Engineer: The target is the Defective in cullin neddylation protein from Panagrolaimus davidi, possibly just one domain of it, and the binder is a 92-residue minibinder.

Target: MNELTKFMKNSASQIKDPESFKEFYNFSFDYAKPLRTTGLDLLTAIAYWKIIFVKNQRVDKWISFLEKEEKRGVTKDEWKIFLDFLNTVKEDFSNYDPEDAWPVRIDDFVDFCKESC

Starting binder: RRRRRRRRRRRRRREEEEERRRRGGNLLYIIGRGYLLYEYLYEALISIMKEFASSSSSAEEAEEIIKDISLLSSILEKIARKLEEHIKELNQ

Folding the sequences together gives this model.
């Protein structure tokens, strides 16, 4: 009993650095989705993004884009790469390269942002 | 020849003990991360409910907030069930 409680507290302190946060972010997708499914339904994915990234303007715009797009679930690759996109691509998209191996959804999001600005 | 069989039995026992130890550590990691996810969602739910209780909302805003509360509650229930299963597995 005390070992489990101690382990939970240690786990919480471990996600403060960027590498541990990335592992937690990726874990959340797998833990949340139903067994033997390949993706996460869009509404659940949006709820998780709102919670994990509180008060993040770029994530808010990403969610707005997804709500206007086709109601498709989120694949594991899309989930994982979105965090990489947030961490590496500047808000003005000056370092965004459409020839990099981004998912099509990310390319479409960038176009959405450029048309809305 | 008999020494060969004794060494193979010891090796299998050791491998089984190492695998059991590995499984126990894996379950603790999964339970810890699952509980952390539960905490994040629970705090978000409480925060949303506090804001809703303390503010005047339009009917449309209230409807959307209730949808968010309902979705978060459903997700929390699913995570709680998974945590219960893993905790039971750990205690075996």

What is the site like?

Analyst: It is mostly helical and hydrophobic. The binder's first helix lies along the target's L4, F7, M8, A12, I15, F24, F27, Y31 and I51. Its second helix also meets Y31 and I51, along with L43, A47 and Y48. All structures and effects on binding here are computed, not measured.

Engineer: Suppose Y40L were present. Would this become a poorer binder?

Analyst: No, a better one is predicted. In the first helix, Y40 rests against the target's I15 and F24, while leucine keeps only F24. Since the gain comes with less contact, the smaller nonpolar side chain may simply fit more easily. This mutant becomes the running best.

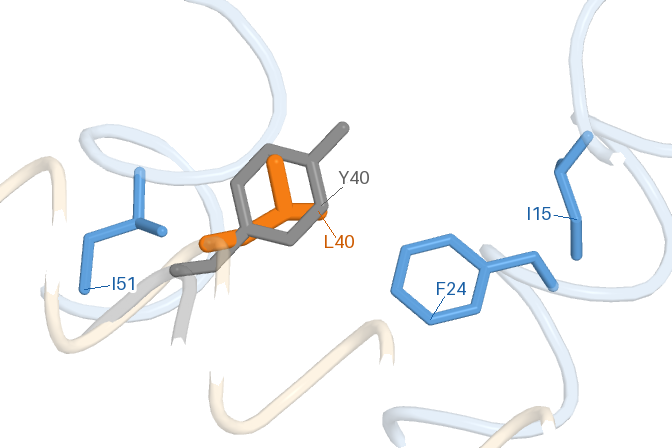
Y40L beside the target's I15, F24 and I51, with the old side chain gray, the new one orange and target residues blue. Here and below, any dashes link polar atoms that lie close in one sampled model; the text goes by what most predictions agree on, which may be fewer bonds.

Engineer: Would G34N/Y35M tighten or loosen the grip on the target?

Analyst: Loosen it sharply, by prediction. In the first helix, G34 grazes the target's F27 and Y31, and Y35 lies against its M8. The mutant has no reliable placement. Asparagine could crowd the rings, or methionine could cover M8 less well, but the pair cannot be separated. Neither is kept.

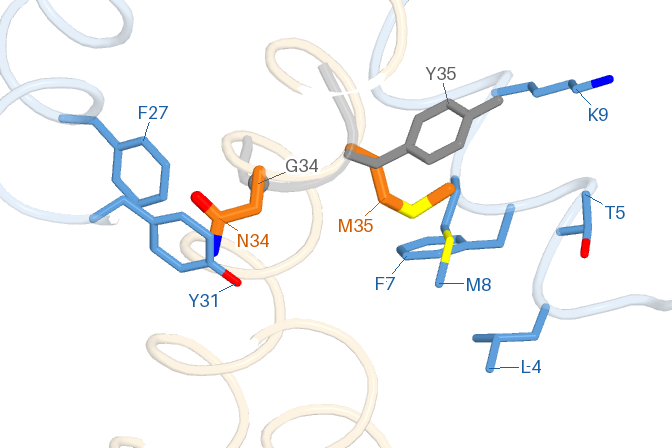
G34N/Y35M laid onto the earlier pose, with the target's M8, F27 and Y31.

Engineer: Would Y29G/L37V be a gain or a loss for binding?

Analyst: A predicted loss, so it is dropped. Binder Y29 only skims the target's E23, but L37 nestles among its F24, S28, Y31 and Y48. The mutant's position is uncertain. Valine may be too short for that aromatic cluster, and glycine may weaken the first helix.

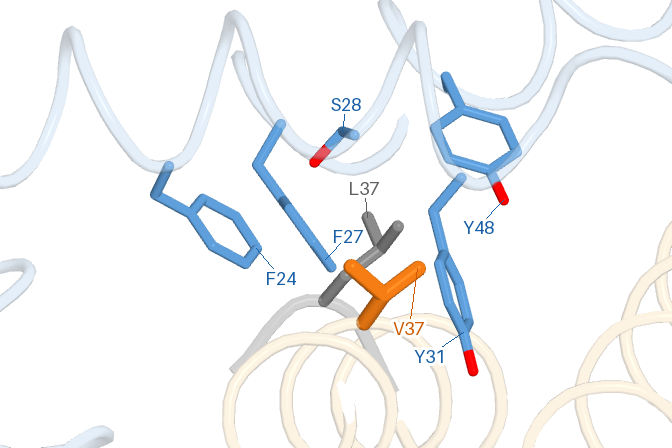
L37V among the target's F24, F27, S28, Y31 and Y48.

Engineer: Does I30F/L36Q improve binding, or is it a liability?

Analyst: Neither; it's modelled as neutral. Binder position 30 touches the target's F27 either way. L36 contacts the target's A12, I15 and F24, whereas glutamine lies against S11 and I15 and hydrogen-bonds to the S11 backbone. That bond may offset the lost hydrophobic contact. The running best stays.

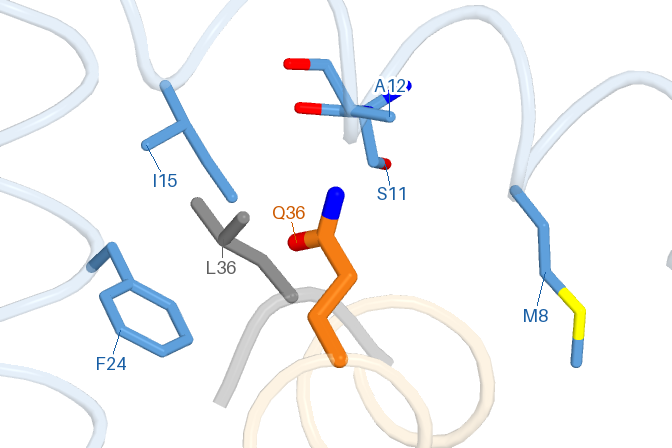
L36Q near the target's S11, A12, I15 and F24.

Engineer: Should the G34L mutant be considered a downgrade from the running best?

Analyst: Yes, a steep predicted downgrade, with no trustworthy pose, and it is discarded. This time the swap stands alone. Glycine has only a hydrogen for a side chain, which probably lets the helix approach the target's F27 and Y31 closely. Even a hydrophobic replacement seems to get in the way.

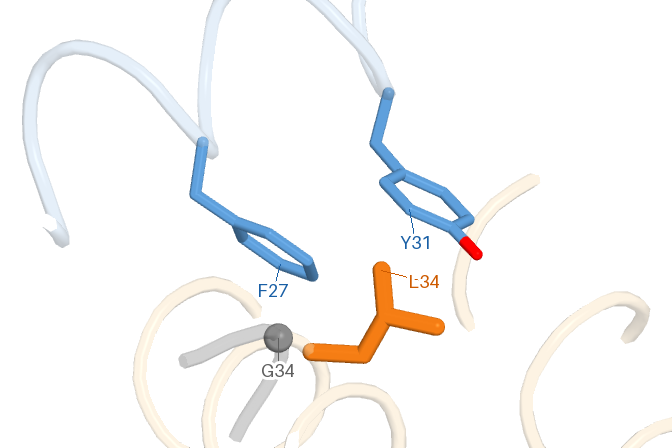
G34L next to the target's F27 and Y31.

Engineer: Does Y35N/L72D hurt binding?

Analyst: Yes, it is expected to hurt badly, and the mutant cannot be placed with confidence. Y35 covers the target's M8, and L72, in the second helix, brushes its A47 and I51. Both swaps put short polar groups by greasy surfaces, where shedding water is costly, so either could be responsible. Neither goes forward.

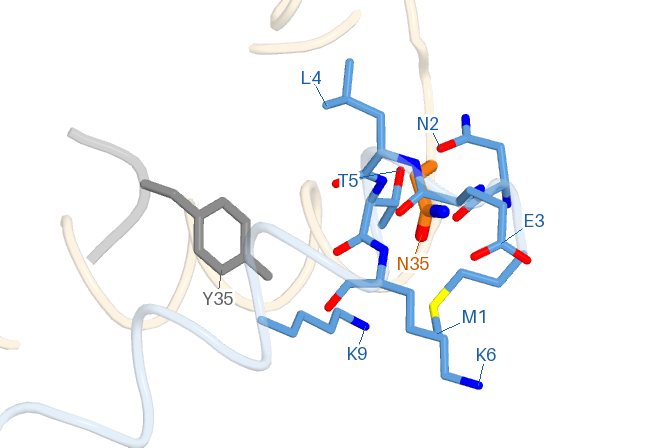
Y35N laid onto the earlier pose, near the target's L4, T5 and K9.

Engineer: With L83Q, would the binder be any poorer?

Analyst: No, it is predicted to be about as good as before. In the second helix, L83 hydrogen-bonds to the target's Y31 through its backbone, and glutamine also bonds to Y31. Binder L36 picks up the target's S11. The leucine side chain seems dispensable, but the running best stands.

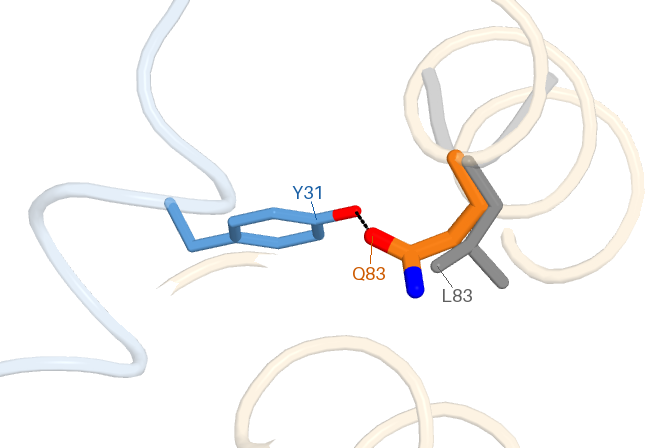
L83Q by the target's Y31, with the old binder laid onto the new pose.

Engineer: Would K82W tighten the grip or loosen it?

Analyst: Loosen it greatly in the prediction, so lysine stays. K82, in the second helix, lies against the target's Y31 and hydrogen-bonds to the backbone of its Y31 and K33. No dependable pose emerges with tryptophan, whose rigid bulk probably cannot copy a flexible chain with a polar tip.

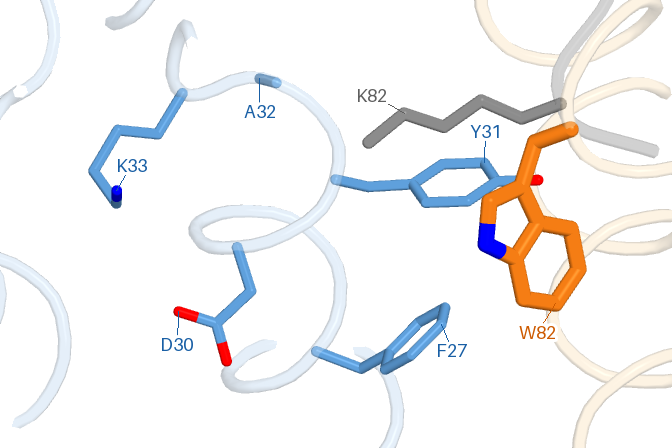
K82W near the target's D30, Y31, A32 and K33.

Engineer: Is L37I/L40A a gain or a loss?

Analyst: A large computed loss, with the placement left in doubt. Both leucines press on the target's F24, and L37 also reaches its S28, Y31 and Y48. Isoleucine branches nearer the backbone and alanine is much shorter, so the pair may fill this patch poorly. Both leucines remain.

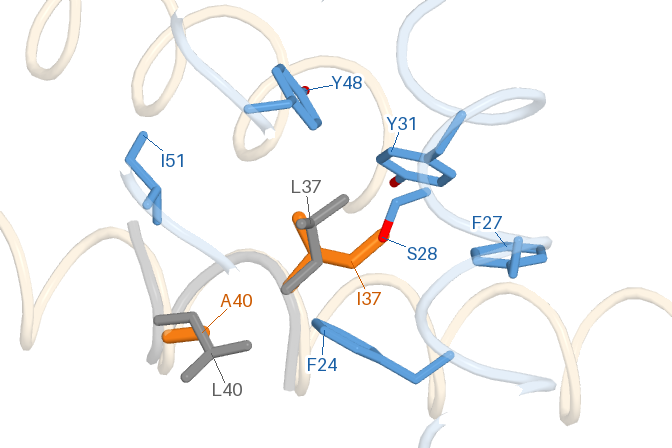
L37I/L40A facing the target's F24, S28, Y31 and Y48.

Engineer: Does A44Y improve binding, or is it a liability?

Analyst: It improves predicted binding and joins the running best. In the first helix, alanine touches only the target's I51, while tyrosine spans K50 and I51, plausibly covering spare nonpolar surface. Elsewhere, binder L28 gains the target's L4 and binder R33 hydrogen-bonds to its Q14, though L37 loses the target's Y31.

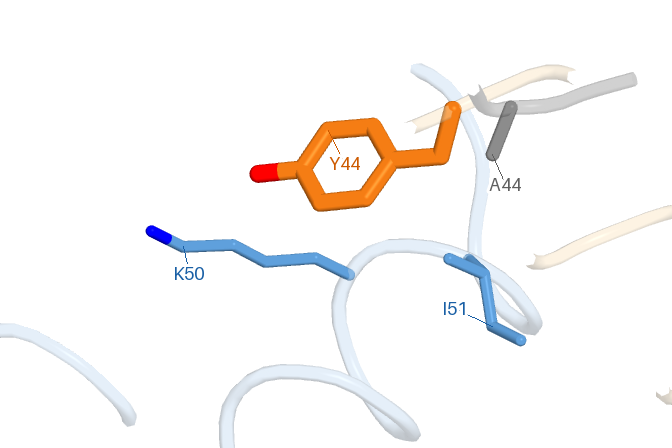
A44Y beside the target's K50 and I51.

Engineer: Should R23L count as a downgrade?

Analyst: No, it is essentially a lateral move in the prediction. Neither arginine nor leucine at this first-helix position makes lasting contact with the target, which probably explains the indifference. It isn't adopted.

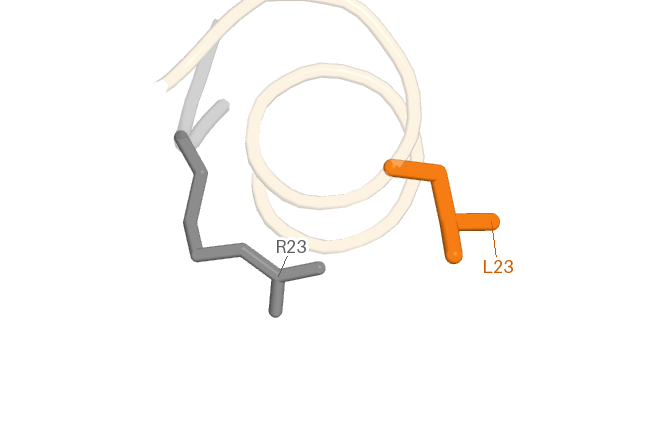
R23L with the old binder laid onto the new pose and no target residue close enough to draw.

Engineer: Does R33Q/E43S hurt binding?

Analyst: No, it is predicted to help, and both swaps carry forward. Glutamine gives up R33's hydrogen bond to the target's Q14 but still rests on its F24 and F27. Binder position 43 has no consistent contact either way. In the second helix, I79 gains the target's A32 and H86 hydrogen-bonds to its Y31. A neutral residue may suit those phenylalanines better, but neither swap is tested alone.

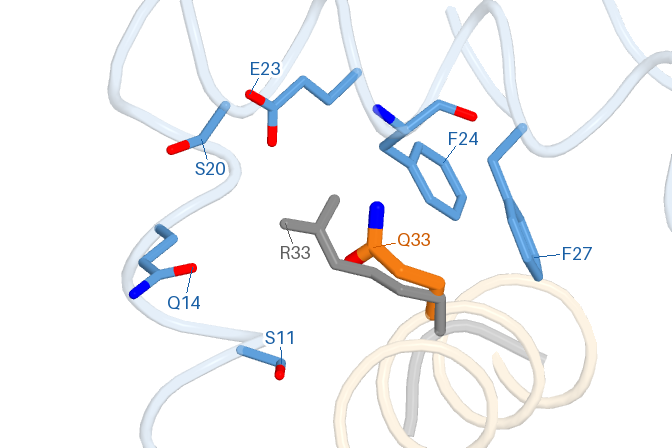
R33Q near the target's Q14, F24 and F27.

Engineer: Suppose K82V were present. Would that make a poorer binder?

Analyst: Yes, a poorer one is expected, so K82 stays. Valine touches the target's Y31 and A32 but cannot make lysine's hydrogen bond to the Y31 backbone. Binder L83 also trades its backbone bond to Y31 for packing. Taken with K82W, this suggests that nonpolar contact cannot replace lysine's polar tip.

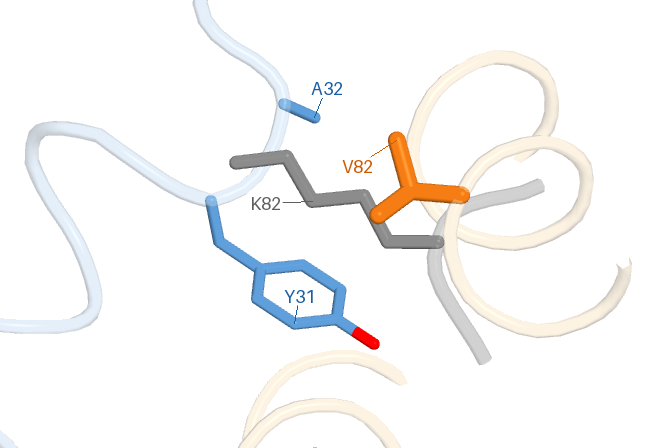
K82V by the target's Y31 and A32, with the old binder laid onto the new pose.

Engineer: Would L37R/L40M tighten or loosen the hold?

Analyst: Loosen it severely, as modelled, leaving no convincing pose. L37 sits against the target's F24, S28 and Y31, and L40 now bridges its F24 and I51. Burying arginine's charge there is the likelier problem, though methionine may contribute. Both are set aside.

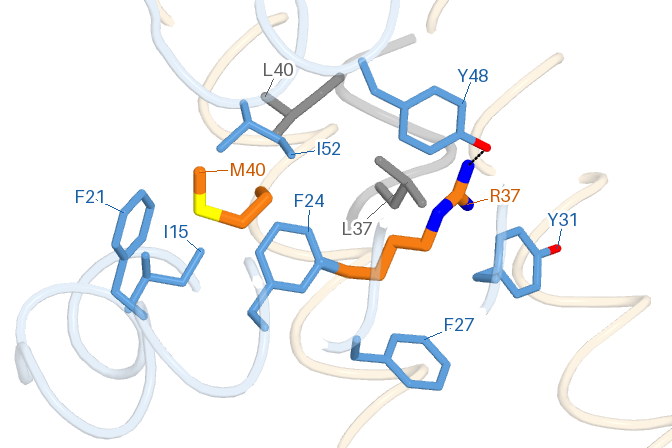
L37R/L40M among the target's I15, F24, F27, Y31 and Y48.

Engineer: Would G34N/L40I be a gain or a loss?

Analyst: A heavy predicted loss, without a reliable placement, so it is dropped. Isoleucine changes the shape offered to the target's F24 and I51. But every mutant replacing G34 has fared this way, so crowding at the target's F27 and Y31 could be enough, and we learn little about L40I.

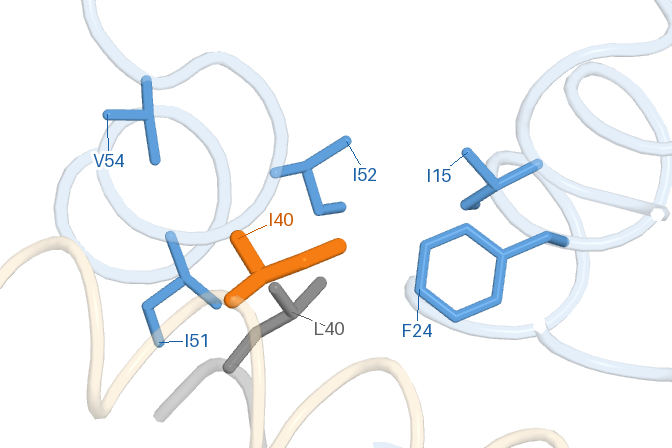
L40I near the target's I15, F24, I51 and I52.

Engineer: Is L36V/L72F an improvement or a liability?

Analyst: A computed improvement, and the new running best. L36 touches the target's I15 and F24, and the more compact valine adds S11 and A12. Where L72 only grazes the target's A47, phenylalanine covers A47, K50 and I51. Both may fill their spaces better, so the credit stays with the pair.

Nearby, binder I31, L37 and L40 gain the target's M8, Y48 and I52, respectively. Binder Y29 loses a hydrogen bond to the target's E23, while L41 and I79 lose its Y48 and A32.

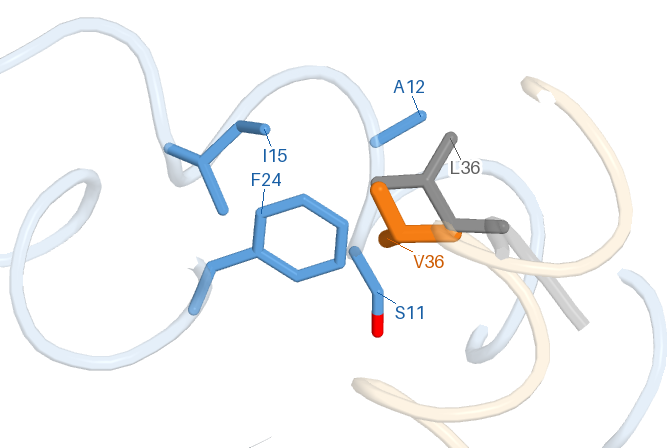
L36V with the target's S11, A12, I15 and F24.

Engineer: Is the L28T/L71D mutant a downgrade from the running best?

Analyst: Yes, a predicted downgrade, and it isn't kept. Threonine still meets the target's F7, as L28 does. L71 skims the target's L43 and A47, while aspartate sits against L43. Polar groups probably suit these nonpolar partners less well. Binder Y29 regains the target's E23, but L40 loses I52, D68 loses its salt bridge to the target's K50, and K82 loses its bond to the Y31 backbone.

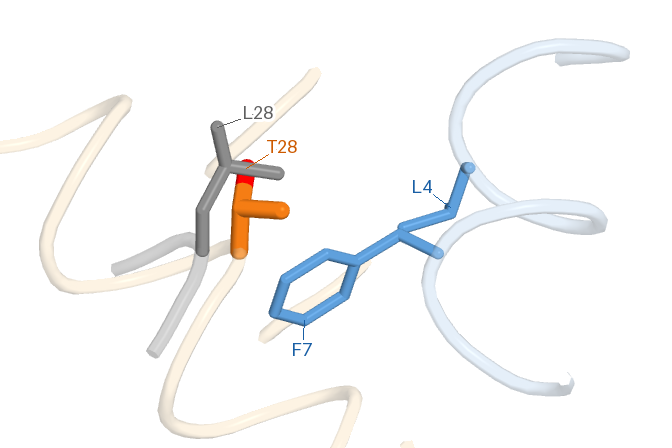
L28T beside the target's L4 and F7.

Engineer: Does V36I hurt binding?

Analyst: No, predicted binding is essentially unchanged. Both side chains touch the target's S11, A12, I15 and F24, so the extra carbon seems to fit without adding anything. Valine stays.

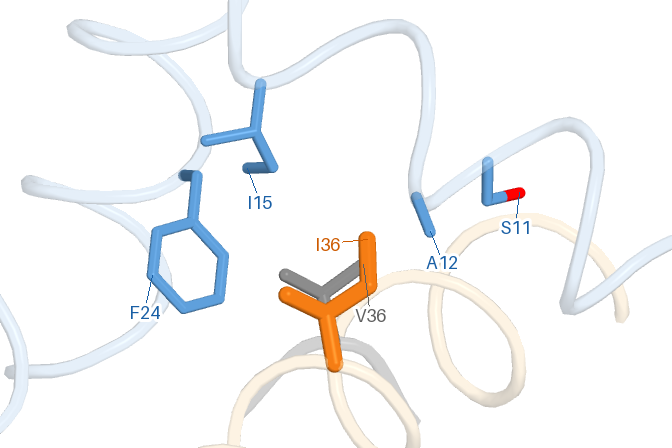
V36I against the target's S11, A12, I15 and F24.

Engineer: Suppose R5W/L41F were present. Would the binder be poorer?

Analyst: No, it is predicted to be better, and both swaps are kept. Binder position 5, in a loop, has no stable target contact before or after. L41 touches only the target's I51, while phenylalanine reaches A47, Y48 and I51. That broader hydrophobic contact is the likelier cause, though it isn't isolated. Binder Y29 and L37 gain the target's F27, while the L40 contact with I52, the D68 salt bridge and L83's backbone bond disappear.

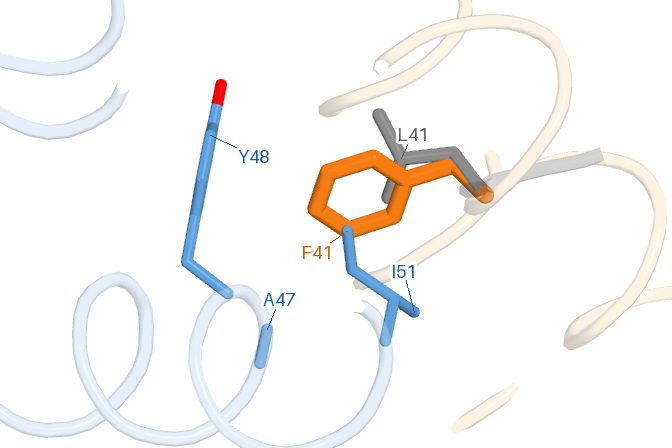
L41F beside the target's A47, Y48 and I51.

Engineer: Which design comes out best overall?

Analyst: That last mutant, carrying R5W/R33Q/L36V/Y40L/L41F/E43S/A44Y/L72F. It is predicted to bind far better than the start, and its modelled interface is confident.

Final binder: RRRRWRRRRRRRRREEEEERRRRGGNLLYIIGQGYVLYELFYSYLISIMKEFASSSSSAEEAEEIIKDISLFSSILEKIARKLEEHIKELNQ

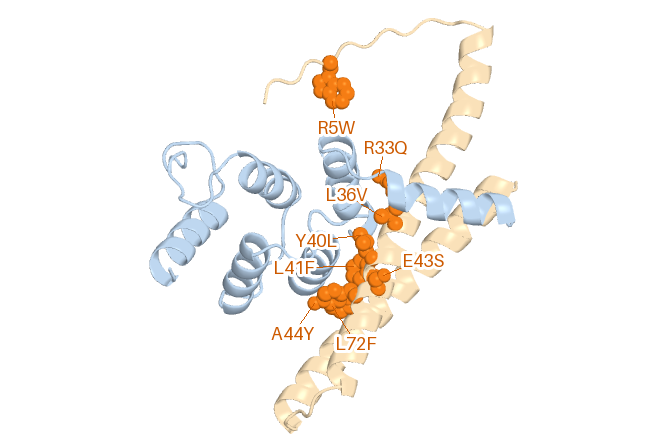
The final complex, with the target pale blue, the binder pale orange and side chains that differ from the start as orange spheres.

Engineer: So what does this target want from a binder?

Analyst: The predictions favor a hydrophobic face with carefully matched sizes. On the first helix, that means leucines at 37 and 40 against the target's F24 and its neighbors, and glycine at 34 beside the target's F27 and Y31. Position 36 is more forgiving, with valine and isoleucine about equal.

Around the target's A47, Y48, K50 and I51, the predictions favor aromatic residues at binder positions 41, 44 and 72, though only Y44 is tested alone. Binder L28 and Y35 cover the target's F7 and M8. The clearest polar preference is binder K82, bonding to the backbone of the target's Y31.

They disfavor larger residues at 34 and nonpolar replacements at 82. On the weaker evidence of paired swaps, they also argue against replacing L37, shrinking L40, or putting short polar residues at 28, 35, 71 and 72.